# Mutating a minibinder against a MarR family regulator

Our starting design is a 63-residue minibinder with two helices, rich in arginine, and it has no well-defined position on its target, a MarR family transcriptional regulator from Phyllobacteriaceae. All structures and binding effects here are computed; none are measured.

Target sequence: MSEASVRSSFMPQLGVVTRKMRTLYDARLKAQDLTLSRSRLLFYLSGREGTTQKELAKLMEVEQPSMVTLIDAMEKNGFIRRVALSSDRRSKGIFLTDRAREQTAKLMRLTDDFNELVLAGIGDDELSVVCRVLQRMSDNISQAD

Starting binder: MSRRRRRKRRVKRRFKRQSRQFNRLLQDFLRRGGRNSRRGRVELFLKFLTFLSALYEYIKASQ

Each variant mutates the template, meaning the best binder so far.

## Arginine 39 to leucine, glutamate 43 to leucine

Neither second-helix residue has a reliable contact. Is this variant a weaker or stronger partner for the target?

Prediction: Apparently neither. Trading two charges for hydrophobic side chains leaves the binder unplaced.

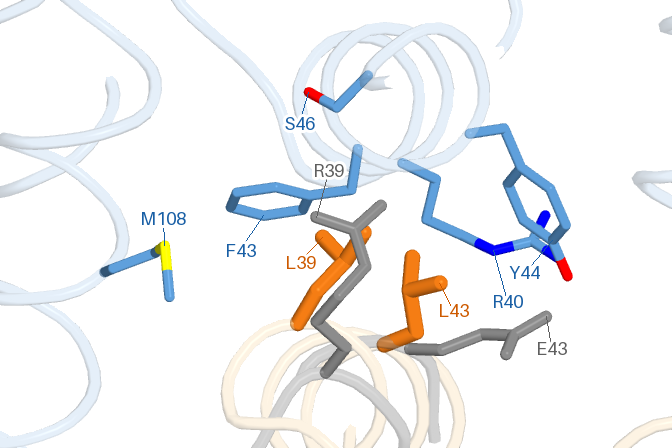
Arginine 39 and glutamate 43 to leucine (old gray, new orange), with target Arg40, Phe43 and Tyr44 (blue). Dashes in these pictures mark polar contacts in a single prediction; some don't hold up in repeat predictions, and the text doesn't count them.

## Arginine 17 to lysine

Arg17, in the first helix, has no assignable partner. Does lysine make a poorer binder than the template?

Prediction: No, an equivalent one. The charge is conserved, and placement remains uncertain.

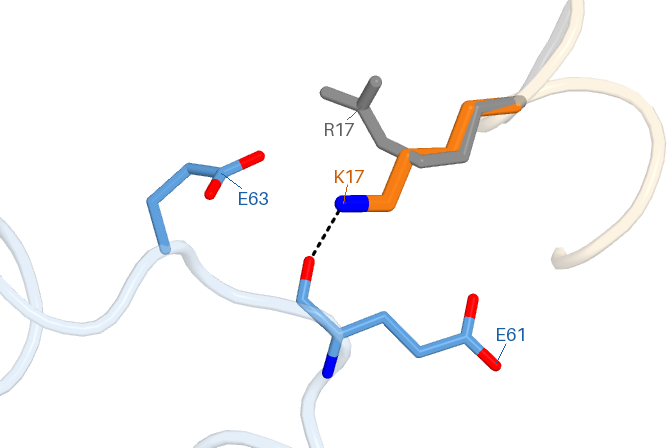
Arginine 17 to lysine near target Glu61 and Glu63, with the old binder overlaid on the new pose.

## Arginine 17 to glutamine, glutamate 43 to alanine

Suppose we remove one charge from each helix, neither with a known partner. What happens to binding?

Prediction: It stays put, and no dependable interface emerges.

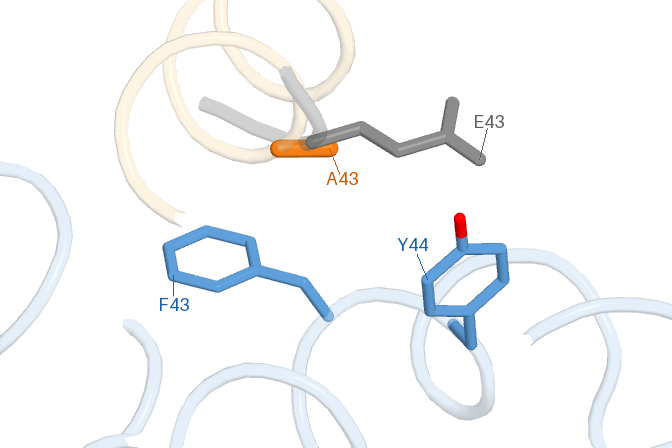
Glutamate 43 to alanine, with target Phe43 and Tyr44.

## Serine 53 to glutamate

Consider an acid replacing Ser53, a second-helix residue without defined contacts. Does it raise, lower or preserve binding?

Prediction: Preserves it. The binder still has no clear site.

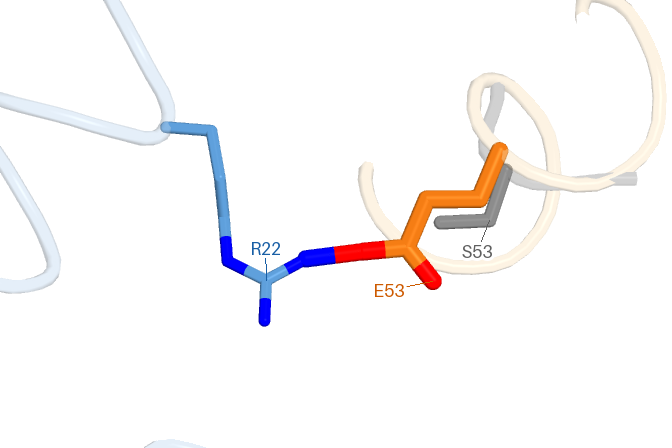
Serine 53 to glutamate near target Arg22, with the old binder overlaid on the new pose.

## Leucine 30 to isoleucine, glutamate 43 to lysine

This reshapes a first-helix side chain and reverses a second-helix charge, neither reliably in contact. Weaker or stronger?

Prediction: Neither, it appears. Docking remains unresolved.

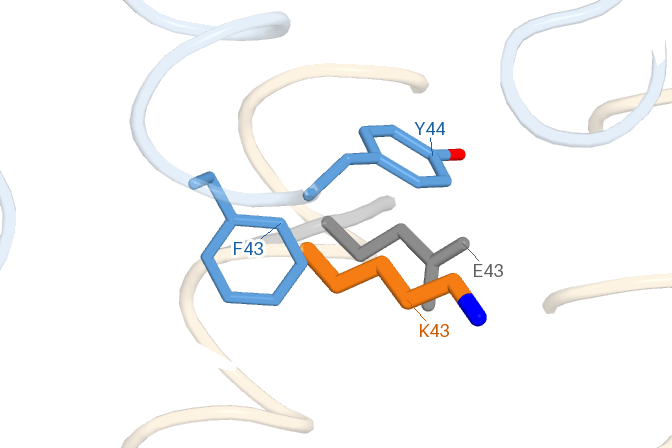
Glutamate 43 to lysine, with target Phe43 and Tyr44.

## Arginine 24 to tyrosine, leucine 46 to methionine

These residues, one per helix, lack established partners. Is this variant a poorer binder?

Prediction: No, a comparable one, again without a trustworthy orientation.

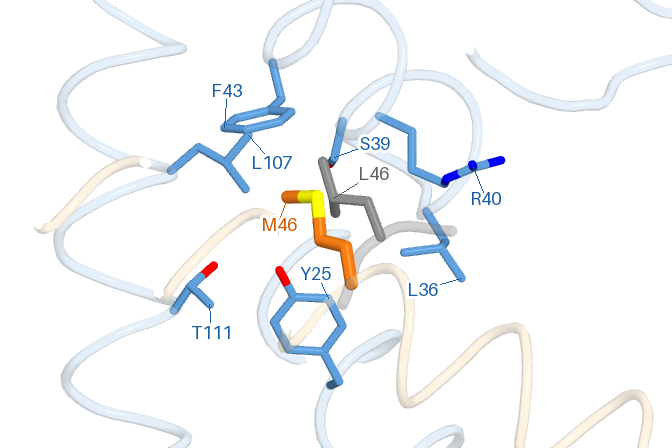
Leucine 46 to methionine, with target Tyr25, Arg40 and Phe43.

## Glutamate 43 to tyrosine, leucine 49 to tyrosine

Suppose two second-helix residues without settled contacts become aromatic. What happens to binding?

Prediction: It holds level. The rings do not anchor the binder, and the starting design remains the template.

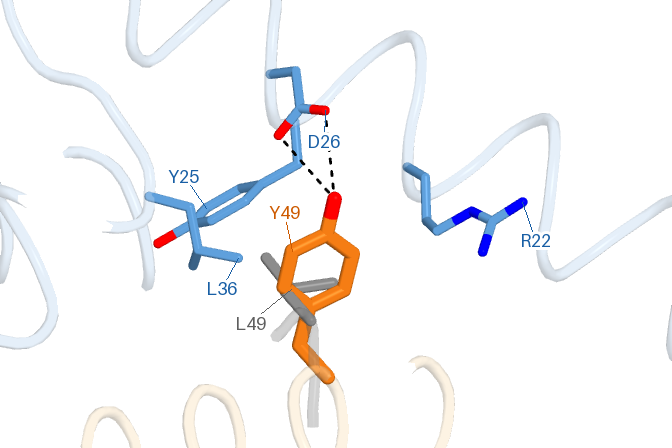
Leucine 49 to tyrosine, with target Arg22, Tyr25 and Leu36.

## Valine 42 to leucine, leucine 49 to methionine

Consider lengthening two second-helix residues without settled contacts. Does that raise, lower or preserve binding?

Prediction: Raises it. The binder now takes a definite position, with Leu42 against target Phe43, Leu107, Met108 and Thr111, and Met49 against target Met21, Tyr25 and Leu36. Longer nonpolar side chains probably fit this largely hydrophobic surface better, though neither mutation can claim the credit alone. Both enter the template.

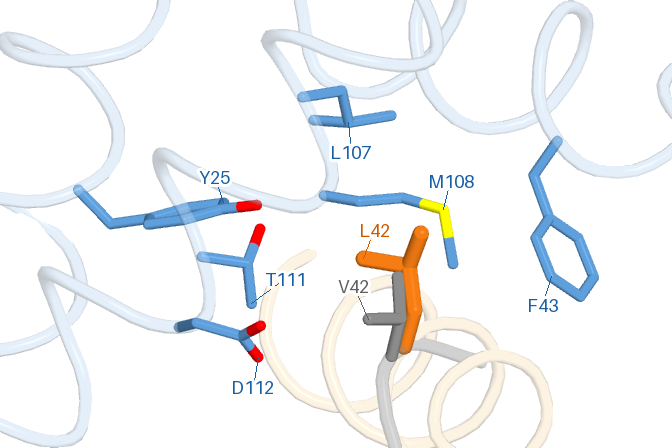
Valine 42 to leucine, with target Phe43, Leu107, Met108 and Thr111.

## Leucine 55 to arginine

Leu55, late in the second helix, makes no lasting target contact. Is the arginine variant a weaker or stronger partner?

Prediction: Stronger, it appears. Arg55 hydrogen-bonds to target Thr18, suggesting that a long polar side chain reaches a partner leucine cannot use. It is carried forward.

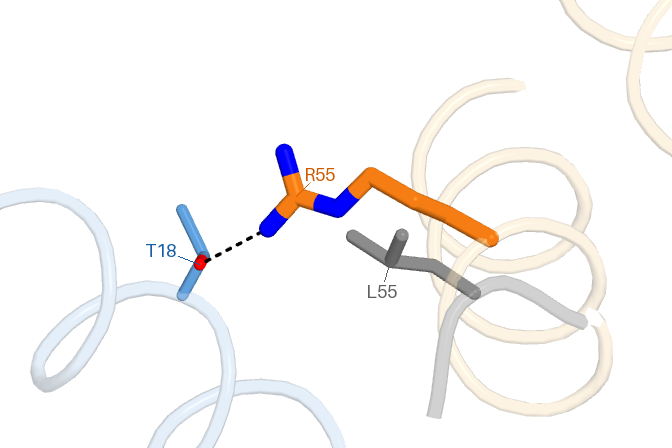
Leucine 55 to arginine, with target Thr18.

## Serine 53 to glutamate, tyrosine 56 to aspartate

Ser53 grazes target Arg22, and Tyr56 rests against it. Do two acids make a poorer binder?

Prediction: No, a better one. Both form salt bridges with target Arg22, and Glu53 also lies against it and target Leu36. Binder Thr50 gains packing and a hydrogen bond with target Arg40. Charge pairing probably helps; glutamate alone made no difference earlier, perhaps because that binder had no settled position. Both mutations are kept.

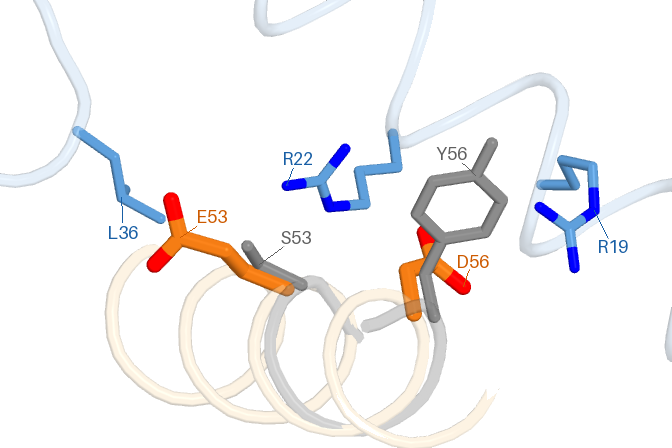
Serine 53 to glutamate and tyrosine 56 to aspartate, with target Arg19, Arg22 and Leu36.

## Arginine 38 to lysine

Arg38, early in the second helix, touches target Met108 and forms a salt bridge with target Asp112. What happens to binding with lysine?

Prediction: It stays put. Lysine keeps both interactions, so either positive residue seems adequate. The template retains arginine.

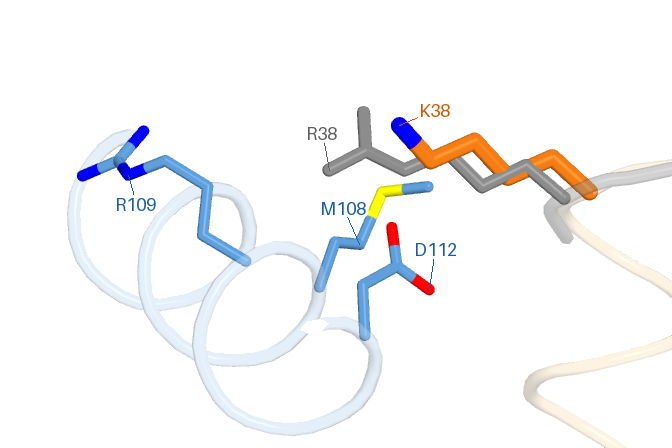
Arginine 38 to lysine, with target Met108 and Asp112.

## Glutamate 43 to arginine, phenylalanine 45 to proline

Binder Glu43 leans on target Phe43, while Phe45 nestles among target Tyr25, Thr111, Phe114 and Asn115. Do these mutations raise, lower or preserve binding?

Prediction: They lower it. Pro45 reaches only target Thr111, and Arg43 sits near the like charge of target Arg48. Lost aromatic packing, proline's strain on the helix and repulsion could all contribute.

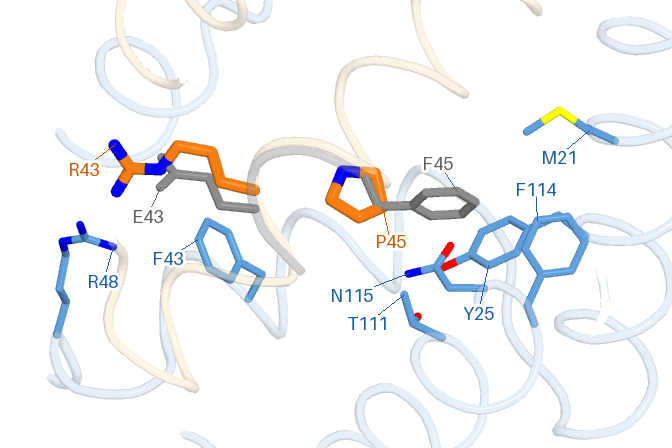
Phenylalanine 45 to proline and glutamate 43 to arginine, with target Tyr25, Arg48, Thr111 and Phe114.

## Phenylalanine 48 to isoleucine

Phe48, midway along the second helix, brushes target Thr18 and Met21. Is the isoleucine variant weaker or stronger?

Prediction: Weaker, it appears. Ile48 has no persistent contact, and binder Gln21, Thr50 and Arg55 lose hydrogen bonds, although Arg24 gains a salt bridge with target Glu61. The ring may help position the binder; its own light contacts hardly explain the loss.

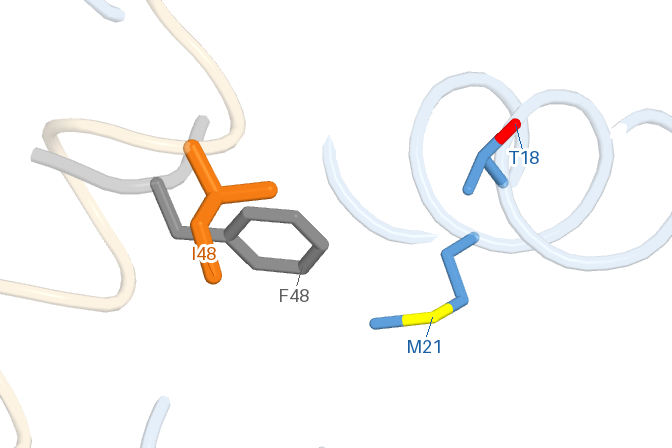
Phenylalanine 48 to isoleucine, with target Thr18 and Met21.

## Arginine 32 to asparagine, arginine 55 to leucine

First-helix Arg32 has no regular target partner, while Arg55 hydrogen-bonds to target Thr18. Is this variant a poorer binder?

Prediction: Yes, a poorer one. Neither replacement holds a contact, and Asp56 loses its salt bridge with target Arg22. Position 55 is the likelier cause, since arginine there helped on its own.

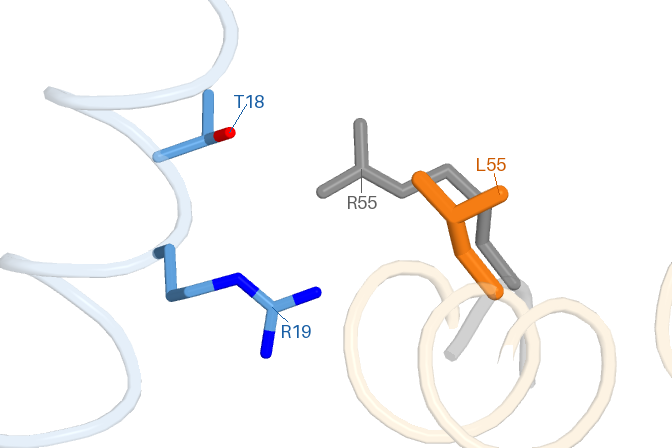
Arginine 55 to leucine, with target Thr18 and Arg19.

## Glutamine 21 to tryptophan

First-helix Gln21 touches target Glu61 and hydrogen-bonds to it. What happens to binding if we introduce tryptophan?

Prediction: It stays about the same. Trp21 keeps the contact without the hydrogen bond, which therefore seems dispensable, while binder Leu42 and Leu46 shed some packing. The template stands.

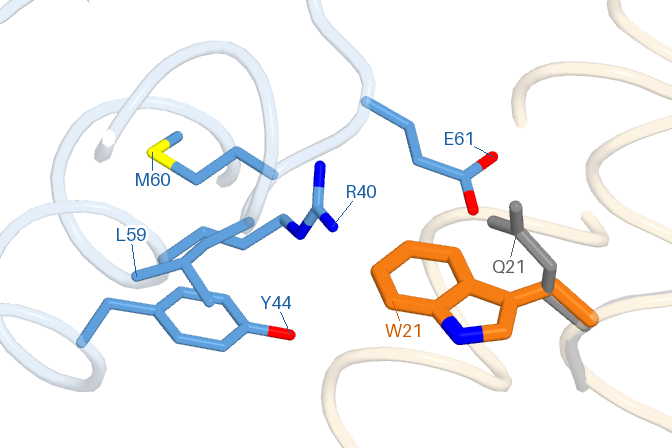
Glutamine 21 to tryptophan, with target Leu59, Met60 and Glu61.

## Glutamine 18 to aspartate, leucine 46 to histidine

First-helix Gln18 skims target Glu61, and Leu46 fits against target Tyr25, Ser39, Arg40 and Phe43. Does this pair raise, lower or preserve binding?

Prediction: Lowers it. Asp18 makes no stable contact. His46 keeps leucine's neighbors and adds target Leu36, but Thr50 loses its hydrogen bond to target Arg40. Burying polar histidine may be costly, as may bringing an acid toward target Glu61.

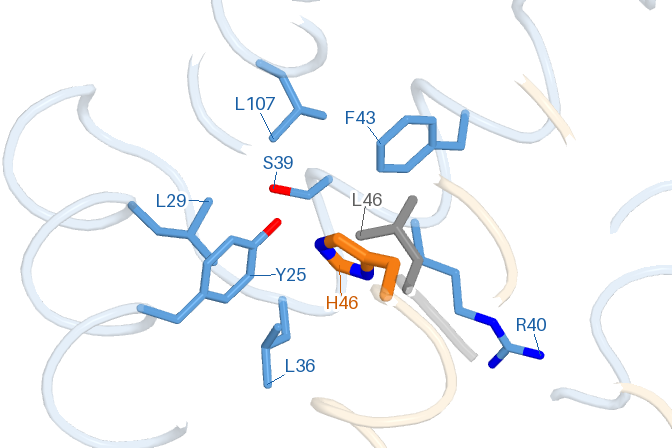
Leucine 46 to histidine, with target Tyr25, Leu36, Arg40 and Phe43.

## Glutamine 21 to tyrosine, glutamate 53 to tryptophan

Gln21 hydrogen-bonds to target Glu61; Glu53 pairs with target Arg22 and touches target Leu36. Is this variant a weaker or stronger partner?

Prediction: Apparently neither. The rings rest on target Glu61 and Arg22, respectively, without those polar bonds. New links from Arg17 to target Glu63 and from Gln18 to the target's backbone may compensate. Neither mutation is kept.

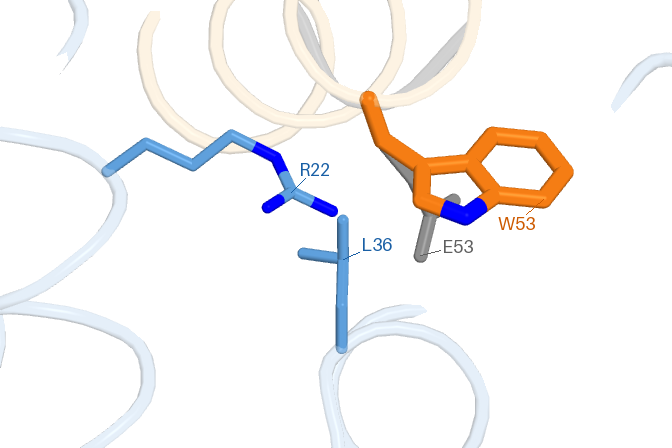
Glutamate 53 to tryptophan, with target Arg22 and Leu36.

## Glutamine 18 to aspartate, leucine 52 to arginine

Gln18 lightly touches target Glu61, and second-helix Leu52 lies against target Thr18 and Arg22. Is this variant a poorer binder?

Prediction: Yes. Asp18 again lacks a partner, and Arg52 takes over the hydrogen bond to target Thr18 from Arg55 while giving up leucine's packing. That trade may hurt, but both variants containing Asp18 fare worse, so the blame is uncertain.

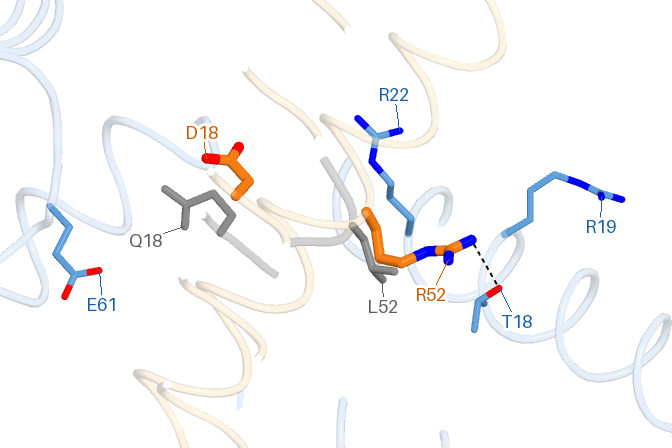
Leucine 52 to arginine and glutamine 18 to aspartate, with target Thr18, Arg22 and Glu61.

## Leucine 46 to phenylalanine, lysine 47 to glutamine

Leu46 contacts target Tyr25, Ser39, Arg40 and Phe43. Lys47 forms a salt bridge with target Glu61 and lies near positive target Arg40. What happens to binding when both change?

Prediction: It increases. Phe46 presses against target Arg40, Phe43 and Leu107, and Gln47 hydrogen-bonds to that arginine. Binder Arg13 and Gln18 gain bonds to the target's Met60–Glu63 stretch, although Arg55 loses its bond to target Thr18. Fuller packing and relief of repulsion are both plausible reasons, and we cannot separate them. Both mutations are kept.

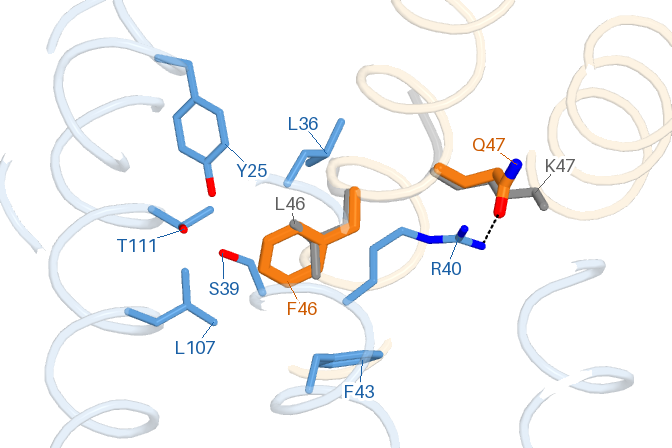
Leucine 46 to phenylalanine and lysine 47 to glutamine, with target Arg40, Phe43 and Leu107.

## What this target wants

That variant is the best overall, predicted to bind far better than the starting design, through a well-defined interface. It carries Leu42, Phe46, Gln47, Met49, Glu53, Arg55 and Asp56.

Final binder: MSRRRRRKRRVKRRFKRQSRQFNRLLQDFLRRGGRNSRRGRLELFFQFMTFLEARDEYIKASQ

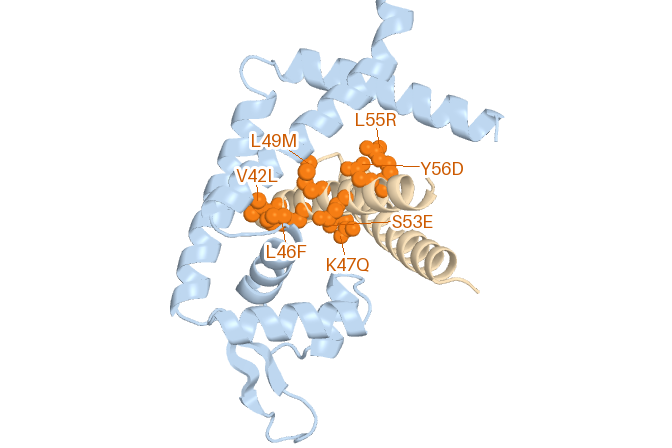
The final complex, with the target pale blue, the binder pale orange and mutated side chains as orange spheres.

The predictions favor a hydrophobic stripe on the second helix: Leu42, Phe45, Phe46 and Met49 cover the surface around target Tyr25, Phe43 and Thr111. Nearby Phe48 is worth keeping, and probably Leu52 too.

Around this core, they favor complementary polar side chains: acids at 53 and 56 near target Arg22, neutral hydrogen-bonding residues at 47 and 50 for target Arg40, and arginine or lysine at 38 for target Asp112. Of the two acids, only Asp56 retains its salt bridge in the final model. Arginine is preferred to leucine at 55, although its hydrogen bond does not persist. On the first helix, Arg13 and Arg17 pair with target Glu63 and Glu61, while Gln18 and the more tolerant Gln21 hydrogen-bond to nearby target backbone.

The predictions disfavor isoleucine at 48 and, less certainly because they come from paired mutations, proline at 45, histidine at 46, aspartate at 18 and arginine at 43 or 52.